# Fitting a minibinder to a secreted Amycolatopsis protein

A tryptophan in a proline-rich loop marks this site on the target, a secreted protein from Amycolatopsis, possibly represented here by a single domain. The binder has 64 residues and approaches with two helices and their connecting loop. All structures and changes in binding described here are computed predictions, and none has been measured.

Target: MLASLLLTLPAPLTTEKAAEAPCDGVTVAVALPGELVVRCATGATDARQALDRTGLAVHAGRGEGPYGDSGYVCRINETPSPADDDCTGHQDGAPYWKVWRVGLDPVAWRTSQTGDGPAGVPVCPGSLVGFSFGAEMPVGPADVMAPGWLPPTC

Starting binder: PIDMSERDRRTLLIYDLIVRNPESSEGARRKRRAHAAEILERNGLPGELANSPEAVERILDAAA

Predicted starting complex, target first:
């Protein structure tokens, strides 16, 4: 049952159509199960803000633990499911939403080197950021960048 | 010398880097060729030259 749902929805196809429009903001690529969502987020100054402006449902960790009201992202849409992670805490070794950025090399994602999560990743118009759950990004930045993309100055 | 805006020149340079990189997917290369063709056409050049990496490099050299 689960395998047939995931296998019948090839993710890369919707991504290429979304990436064909110019983006005067931040390109945000989110690797959801069976789907790579690419959106243009305007007015954002960090990757968490950019993610919030995609229109996807973003669920941050709550409470006083290390995942309180920081920039930490627990769930995007339905990944992980509430049964797998209720977003009230994070256990060591559990998969989490990784944030990626593009530096000078337009074909390579680079992870954040800080523990601040997506809120610690500055962005500006032209920035590309990626989000993947417990895994590498499924495609390179060149597959999601908008027409006319140039490296940002921030 | 080719009279190309700095933005068009820089964008075409990024295209060349992506197309020449052996790790680029064929989808990314196809998409960049199409964008490069648009750049060439708005600069008065045949868009089909985007299908030749050698032609693009000559154009970039002439626009430098």
């Amino acid at each position: 049952m689960l395998a047939s749902l995931l296998l019948t929805l090839p993710a890369p196809l919707t991504t290429e159509k979304a990436a064909e429009a110019p983006c005067d903001g931040v390109t945000v690529a989110v690797a959801l199960p069976g789907e790579l969502v690419v959106r243009c987020a305007t007015g954002a100054t960090d990757a968490r803000q950019a993610l919030d402006r995609t229109g996807l449902a973003v669920h941050a960790g709550r409470g006083e633990g290390p995942y309180g009201d920081s920039g930490y992202v627990c769930r995007i849409n339905e990944t992980p499911s509430p049964a797998d992670d209720d977003c009230t805490g994070h256990q060591d070794g559990a998969p989490y939403w990784k944030v990626w950025r593009v530096g000078l090399d337009p074909v390579a994602w680079r992870t954040s080197q800080t523990g601040d999560g997506p809120a610690g990743v500055p962005v500006c118009p032209g920035s590309l950021v990626g989000f993947s759950f417990g895994a590498e990004m499924p495609v390179g930045p060149a597959d999601v960048m908008a027409p006319g993309w140039l490296p940002p100055t921030c | 010398p080719i009279d190309m805006s700095e933005r068009d020149r820089r964008t075409l340079l990024i295209y060349d880097l992506i197309v020449r990189n052996p790790e680029s997917s064929e989808g990314a290369r196809r998409k960049r060729r199409a964008h490069a063709a648009e750049i060439l056409e708005r600069n008065g050049l045949p868009g089909e030259l985007a299908n030749s990496p050698e032609a693009v490099e000559r154009i970039l050299d002439a626009a430098a």

Each variant is made from the best design so far, the incumbent, and compared with it. Edits are always to the binder, and residues numbered above 64 always belong to the target.

## 1. A28P

Problem: In the binder's second helix, A28 rests against target A142 and D143. What does proline do here?

Solution: Predicted affinity is much lower, and no reliable binding pose emerges. Proline lacks a backbone NH and may distort the helix where it meets the target.

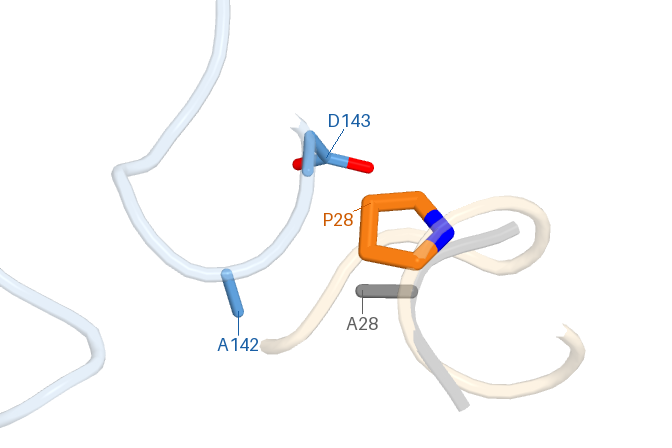
A28P laid onto the incumbent's pose near A142 and D143, with the old side chain gray, the new one orange and target residues blue. Here and below, any dashes link polar atoms that lie close in one sampled model; the text goes by what most predictions agree on, which may be fewer bonds.

## 2. R10T/K31A/R32V

Problem: R10 lies against target L150. K31 forms a salt bridge with target E20 and hydrogen-bonds to the D143 backbone, while R32 touches M145 and bonds to its backbone. What follows from shortening all three?

Solution: The variant has far lower predicted affinity and an uncertain pose. Lost reach and positive charge may both matter, but the edits cannot be separated.

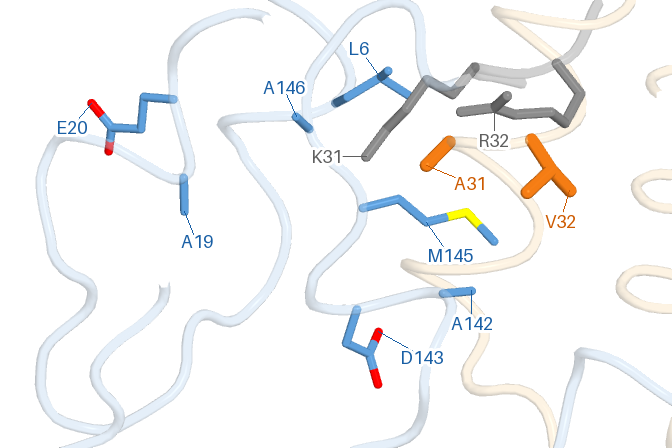
K31A/R32V near target E20, D143 and M145.

## 3. R10Q

Problem: Can neutral glutamine replace R10, the first-helix arginine beside target L150?

Solution: Predicted affinity is lower, with no dependable pose to inspect. Arginine's length or charge may be useful at this spot.

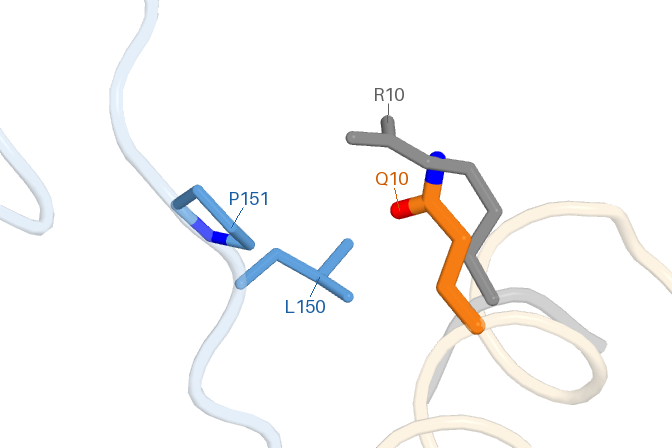
R10Q laid onto the incumbent's pose beside target L150 and P151.

## 4. K31F

Problem: K31 reaches target E20 and the D143 backbone from the second helix. How does an aromatic ring fare?

Solution: The prediction is for much lower affinity, and the binder's placement is unclear. Phenylalanine can make neither of lysine's polar interactions, and its ring may fit poorly.

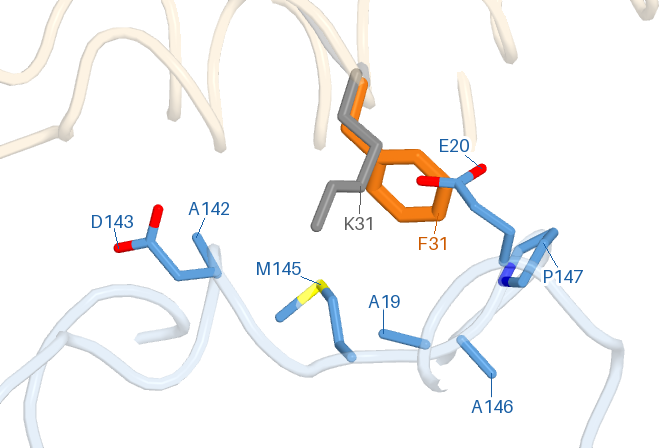
K31F laid onto the incumbent's pose near target E20, D143 and P147.

## 5. K31E

Problem: What happens when the charge of K31, partner to target E20 and D143, is reversed?

Solution: Predicted affinity is far lower, again without a trustworthy pose. Both target neighbours are acidic and would probably repel glutamate. The incumbent is still the starting binder.

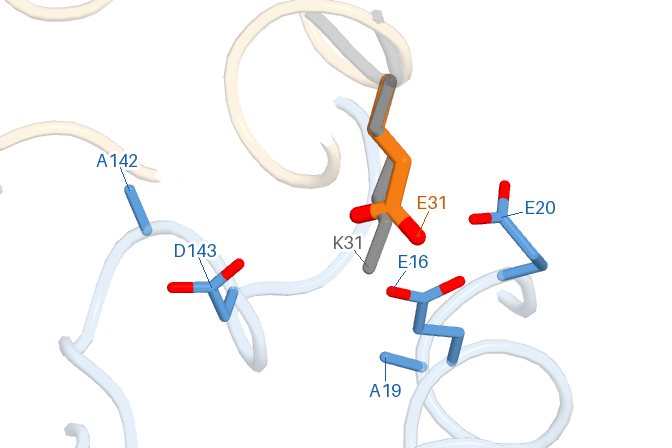
K31E laid onto the incumbent's pose near target E20 and D143.

## 6. T11L

Problem: T11, in the first helix, sits against target G148. What does a longer, nonpolar side chain do?

Solution: Predicted affinity is higher, and T11L is carried forward. Leucine keeps G148 and also reaches L150, although binder I18 loses touch with P106. Glycine leaves the target surface open, and leucine probably covers it while meeting another greasy side chain.

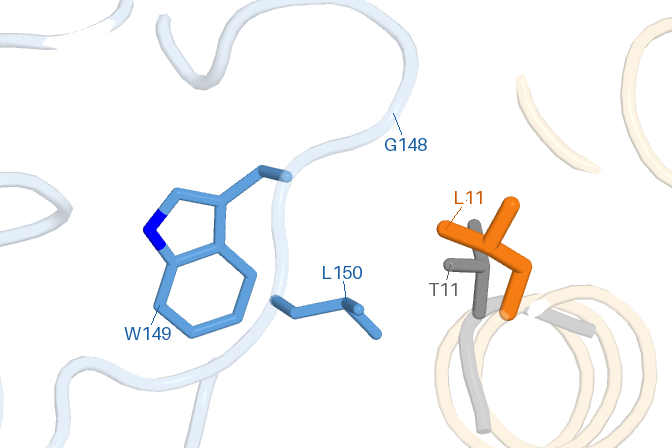
T11L beside target G148, W149 and L150.

## 7. V19I/N21S/A37I

Problem: Loop residue N21 touches target V107. V19 and A37, one in each helix, make no lasting target contact. How do these edits fare together?

Solution: With higher predicted affinity, this variant becomes the incumbent. S21 still meets V107, and both new isoleucines stay off the target. Binder I14, L17 and I18 all gain contact with P106, suggesting a better-seated first helix, though no single edit can be credited.

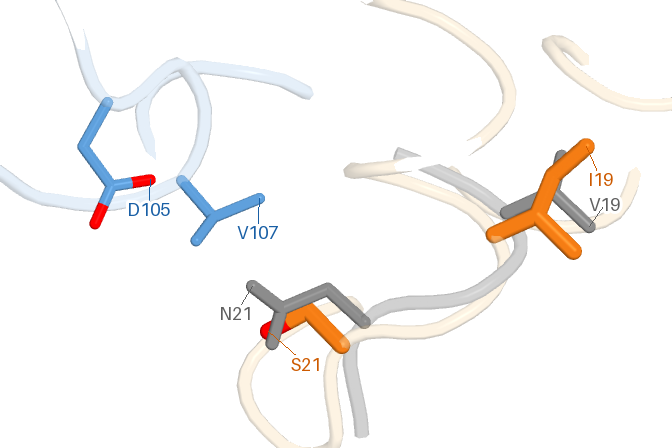
N21S/V19I, with target D105 and V107.

## 8. R7K/R10Q/I18A

Problem: R7 hydrogen-bonds to the target's G148 backbone and, like R10, touches L150. I18 nestles among P106, V107, A142 and M145. What comes of trimming all three?

Solution: Affinity is predicted to be much lower, and the pose is unresolved. R10Q was already unfavorable alone, and alanine probably leaves a gap in the nonpolar patch around I18.

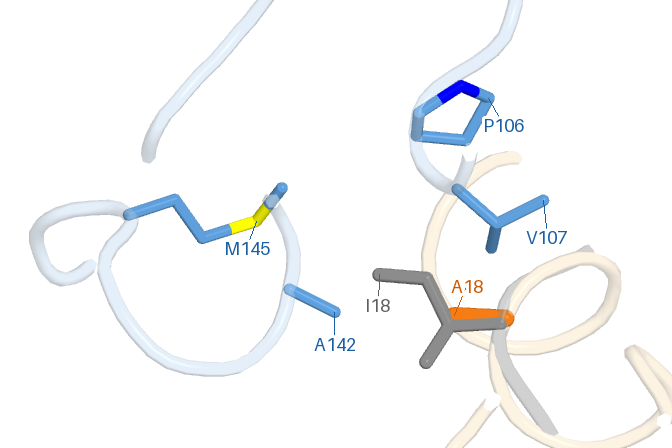
I18A laid onto the incumbent's pose among target P106, V107, A142 and M145.

## 9. R7I

Problem: R7 both bonds to the target's G148 backbone and leans on L150. Can a purely nonpolar residue stand in?

Solution: Predicted affinity is lower. Isoleucine loses the hydrogen bond and only grazes L150, likely because it is too short. A salt bridge from binder K31 to target E20, not steady in the incumbent, reappears without making up the loss.

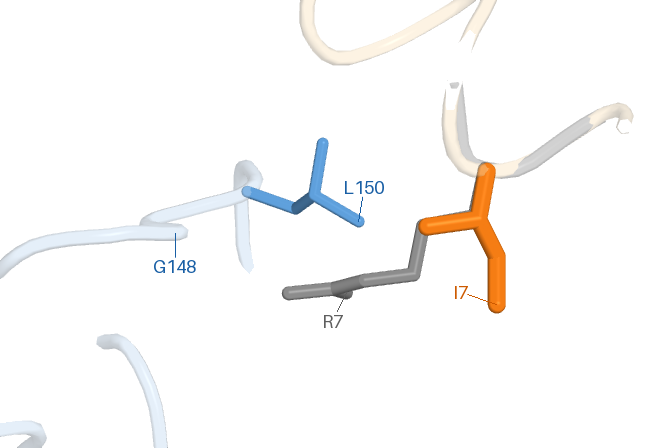
R7I near target G148 and L150.

## 10. I14F/I18V/S21M

Problem: I14 contacts target P106, W149 and P151; I18 contacts P106, V107, A142 and M145; S21 contacts V107. What does redistributing their bulk do?

Solution: The result is far lower predicted affinity and no credible pose. Crowding at 14 or 21 and a gap at 18 are all possible causes.

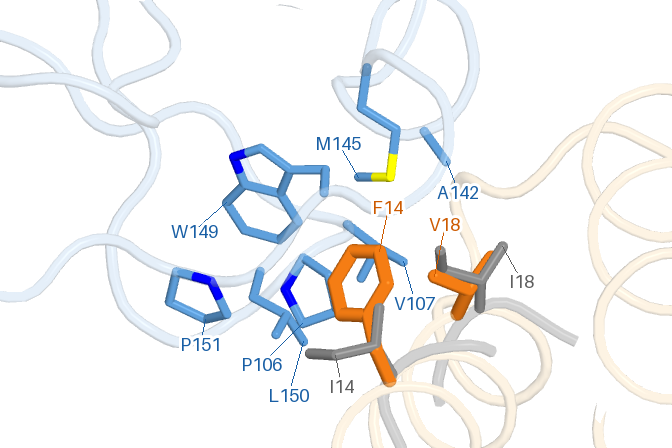
I14F/I18V laid onto the incumbent's pose near target P106, V107, M145 and W149.

## 11. Y15L

Problem: Y15, in the first helix, only brushes target G148. How does leucine compare?

Solution: Predicted affinity is much lower, and the binder cannot be placed with assurance. So faint a contact does not explain this. Tyrosine's ring or hydroxyl may support the helices or the nearby interface.

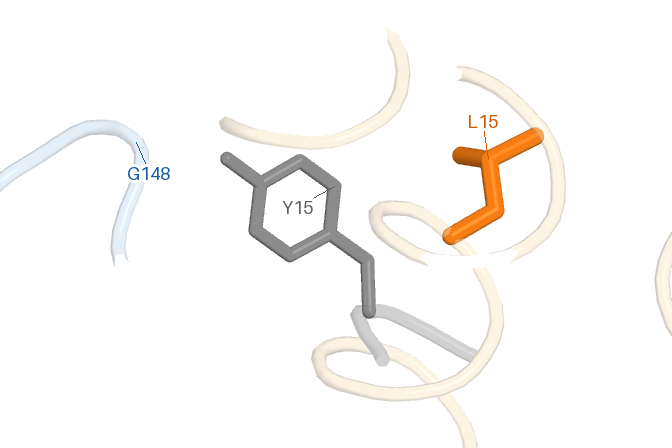
Y15L laid onto the incumbent's pose beside target G148.

## 12. I14F

Problem: I14 sits against target P106, W149 and P151. What does phenylalanine do on its own?

Solution: Much lower affinity is predicted. The ring keeps those neighbours and adds M145 and L150, so the contacts alone do not explain the drop. It may be too bulky to seat comfortably, and it could account for variant 10.

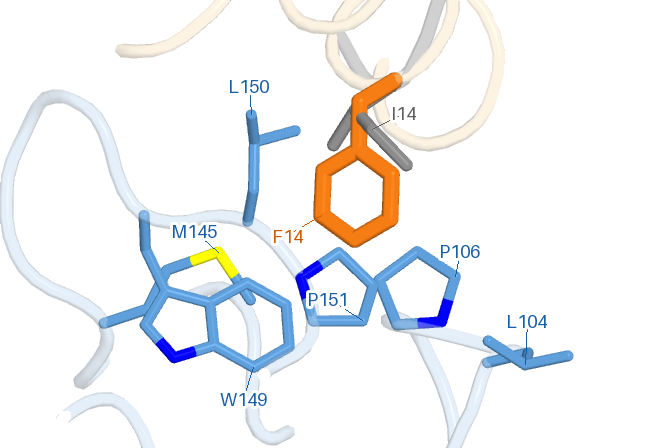
I14F near target P106, M145, W149, L150 and P151, with the incumbent laid onto the new pose.

## 13. I18V/S24N/K31R

Problem: I18 fills the patch at target P106, V107, A142 and M145. Loop residue S24 skims V107, and K31 now only skims target E20. How do three conservative edits fare?

Solution: Predicted affinity is far lower, with the pose in doubt. Every variant that shrinks I18 fares badly, hinting that its volume matters, but each carries other edits.

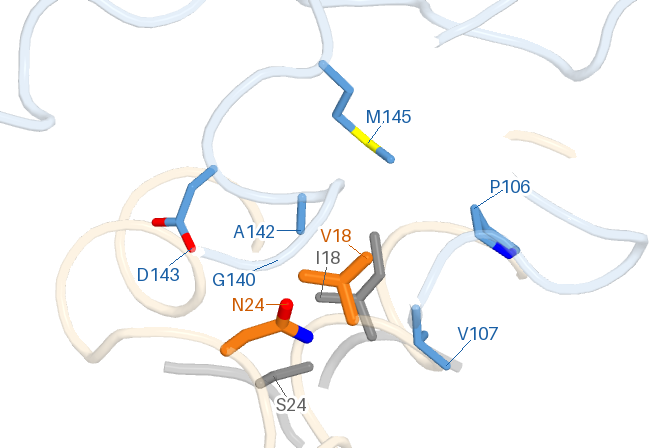
I18V/S24N near target V107, A142, D143 and M145.

## 14. R32Y

Problem: R32, in the second helix, touches target M145 and hydrogen-bonds to the backbones of A142 and M145. What does tyrosine make of this position?

Solution: Predicted affinity is higher, so R32Y joins the incumbent. Tyrosine keeps the M145 hydrogen bond, gives up the one to A142, and lies against A142, M145 and P147. Its ring probably suits this nonpolar surface while its hydroxyl can satisfy the backbone. Elsewhere, binder I14 gains L150 and K31 gains P147, while I18 loses P106 and A28 loses A142.

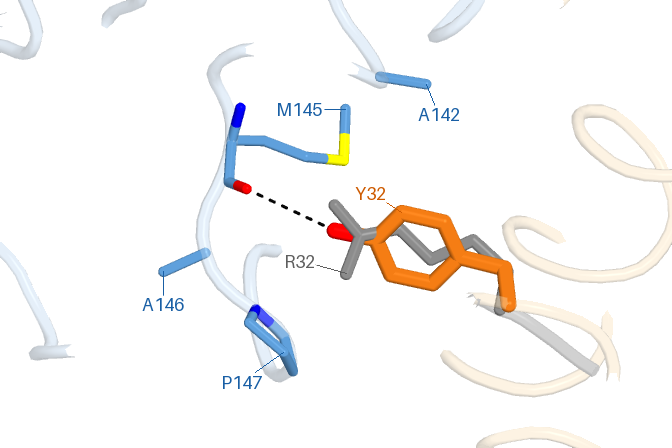
R32Y beside target A142, M145 and P147.

## 15. L11Q

Problem: L11 covers target G148 and L150. What does a polar residue of similar size do?

Solution: This variant's predicted affinity is much lower. Glutamine keeps both contacts and even hydrogen-bonds to the G148 backbone, while binder I14 loses L150. The bond probably cannot repay the cost of burying an amide in place of leucine.

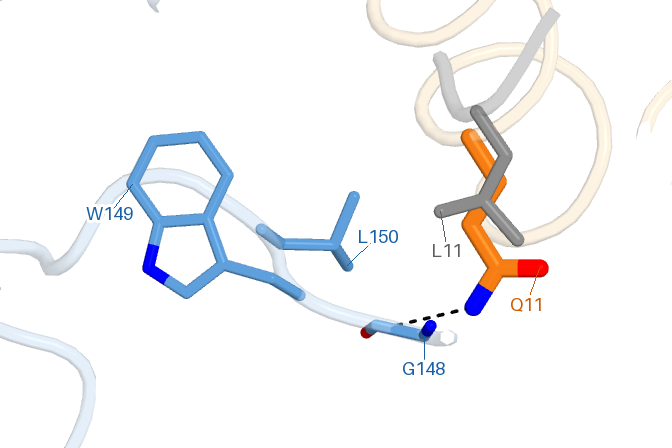
L11Q beside target G148, W149 and L150.

## 16. S21K/E23G/H35V

Problem: In the binder's loop, S21 meets target V107 and E23 grazes it. In the second helix, H35 rests on P147. What follows from changing all three?

Solution: Predicted affinity comes out far lower. K21 keeps V107 and adds a salt bridge to D105, V35 keeps P147, and binder K31 gains a bond to the M145 backbone; G23 makes no steady contact. These contacts leave the loss unexplained, though glycine may loosen the loop and valine may weaken the helix.

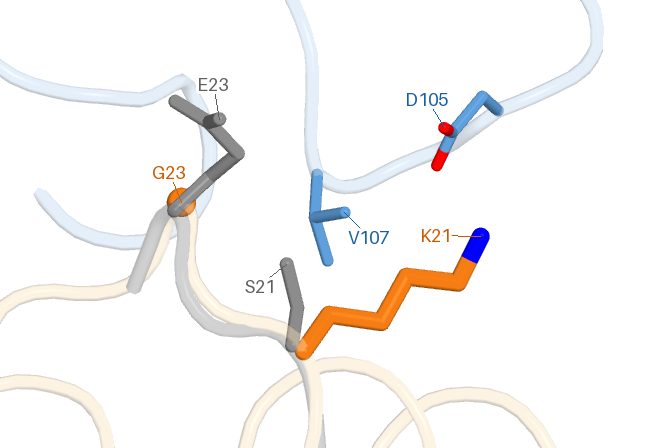
S21K/E23G near target D105 and V107.

## 17. L11I

Problem: L11 lies against target G148 and L150. How does its isomer compare?

Solution: Isoleucine gives lower predicted affinity. It touches the same residues, but binder R7 loses its G148 bond and I14 loses L150, while I18 regains P106 and K31 bonds to the M145 backbone. Branching near the backbone, as threonine also does, may fit less well here.

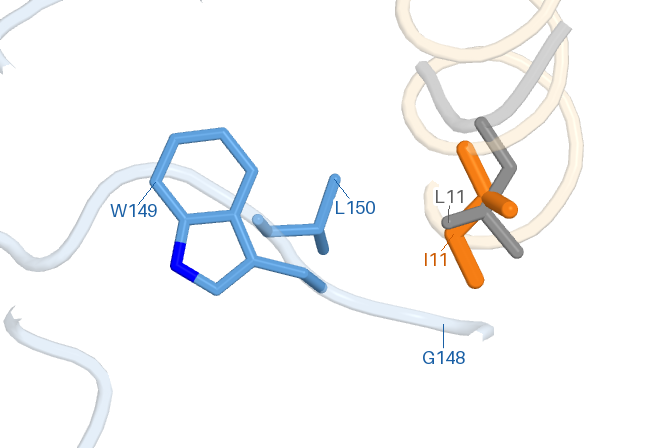
L11I beside target G148, W149 and L150.

## 18. H35E

Problem: H35 rests on target P147. What does a negative charge do here?

Solution: Predicted affinity is essentially unchanged, and the incumbent keeps H35. Glutamate also contacts P147, suggesting that this contact does not require a ring.

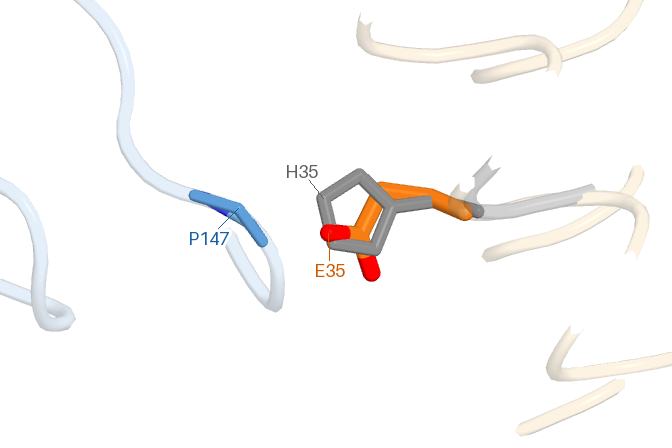
H35E beside target P147.

## 19. R10H

Problem: R10 lies along target L150. Can histidine take its place?

Solution: Predicted affinity is lower, although histidine still touches L150, so the contacts offer no explanation. As with glutamine, the shorter reach or loss of a full positive charge may be responsible.

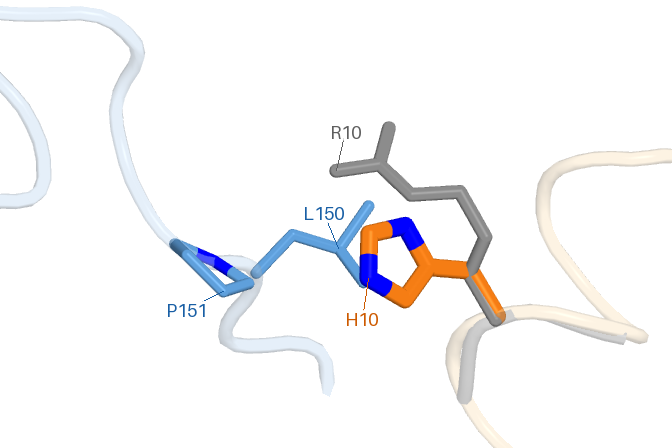
R10H beside target L150 and P151.

## What this target wants

The best design is variant 14, carrying T11L/V19I/N21S/R32Y/A37I. Its predicted affinity is far higher than the starting binder's, and its interface is modelled with confidence.

Final binder: PIDMSERDRRLLLIYDLIIRSPESSEGARRKYRAHAIEILERNGLPGELANSPEAVERILDAAA

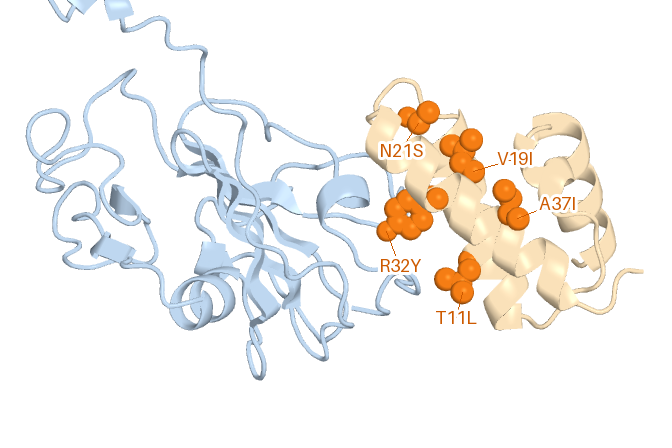
The final complex, with the target pale blue, the binder pale orange and side chains that differ from the start as orange spheres.

The predictions favor well-fitted nonpolar side chains over the target's loops. On the binder's first helix, that means leucine at 11 over G148 and L150, and isoleucine at 14 against P106, W149, L150 and P151. L17 covers P106, and I18 meets V107, A142 and M145, though neither is edited alone. Arginine is preferred at 7 and 10, beside L150, and tyrosine at 15. In the final model, both R7 and Y15 hydrogen-bond to the G148 backbone.

In the binder's loop, S21 touches V107 and S25 bonds to D143. On the second helix, the predictions favor tyrosine at 32, combining nonpolar contact with a bond to the M145 backbone. Lysine is preferred at 31, although it ends up against P147 without a steady salt bridge. Position 35 accepts histidine or glutamate.

The predictions argue against proline at 28, phenylalanine or glutamate at 31, phenylalanine at 14, leucine at 15, polar or beta-branched residues at 11, and the shorter replacements tried at 7 and 10. An extra hydrogen bond or salt bridge does not by itself mean higher predicted affinity.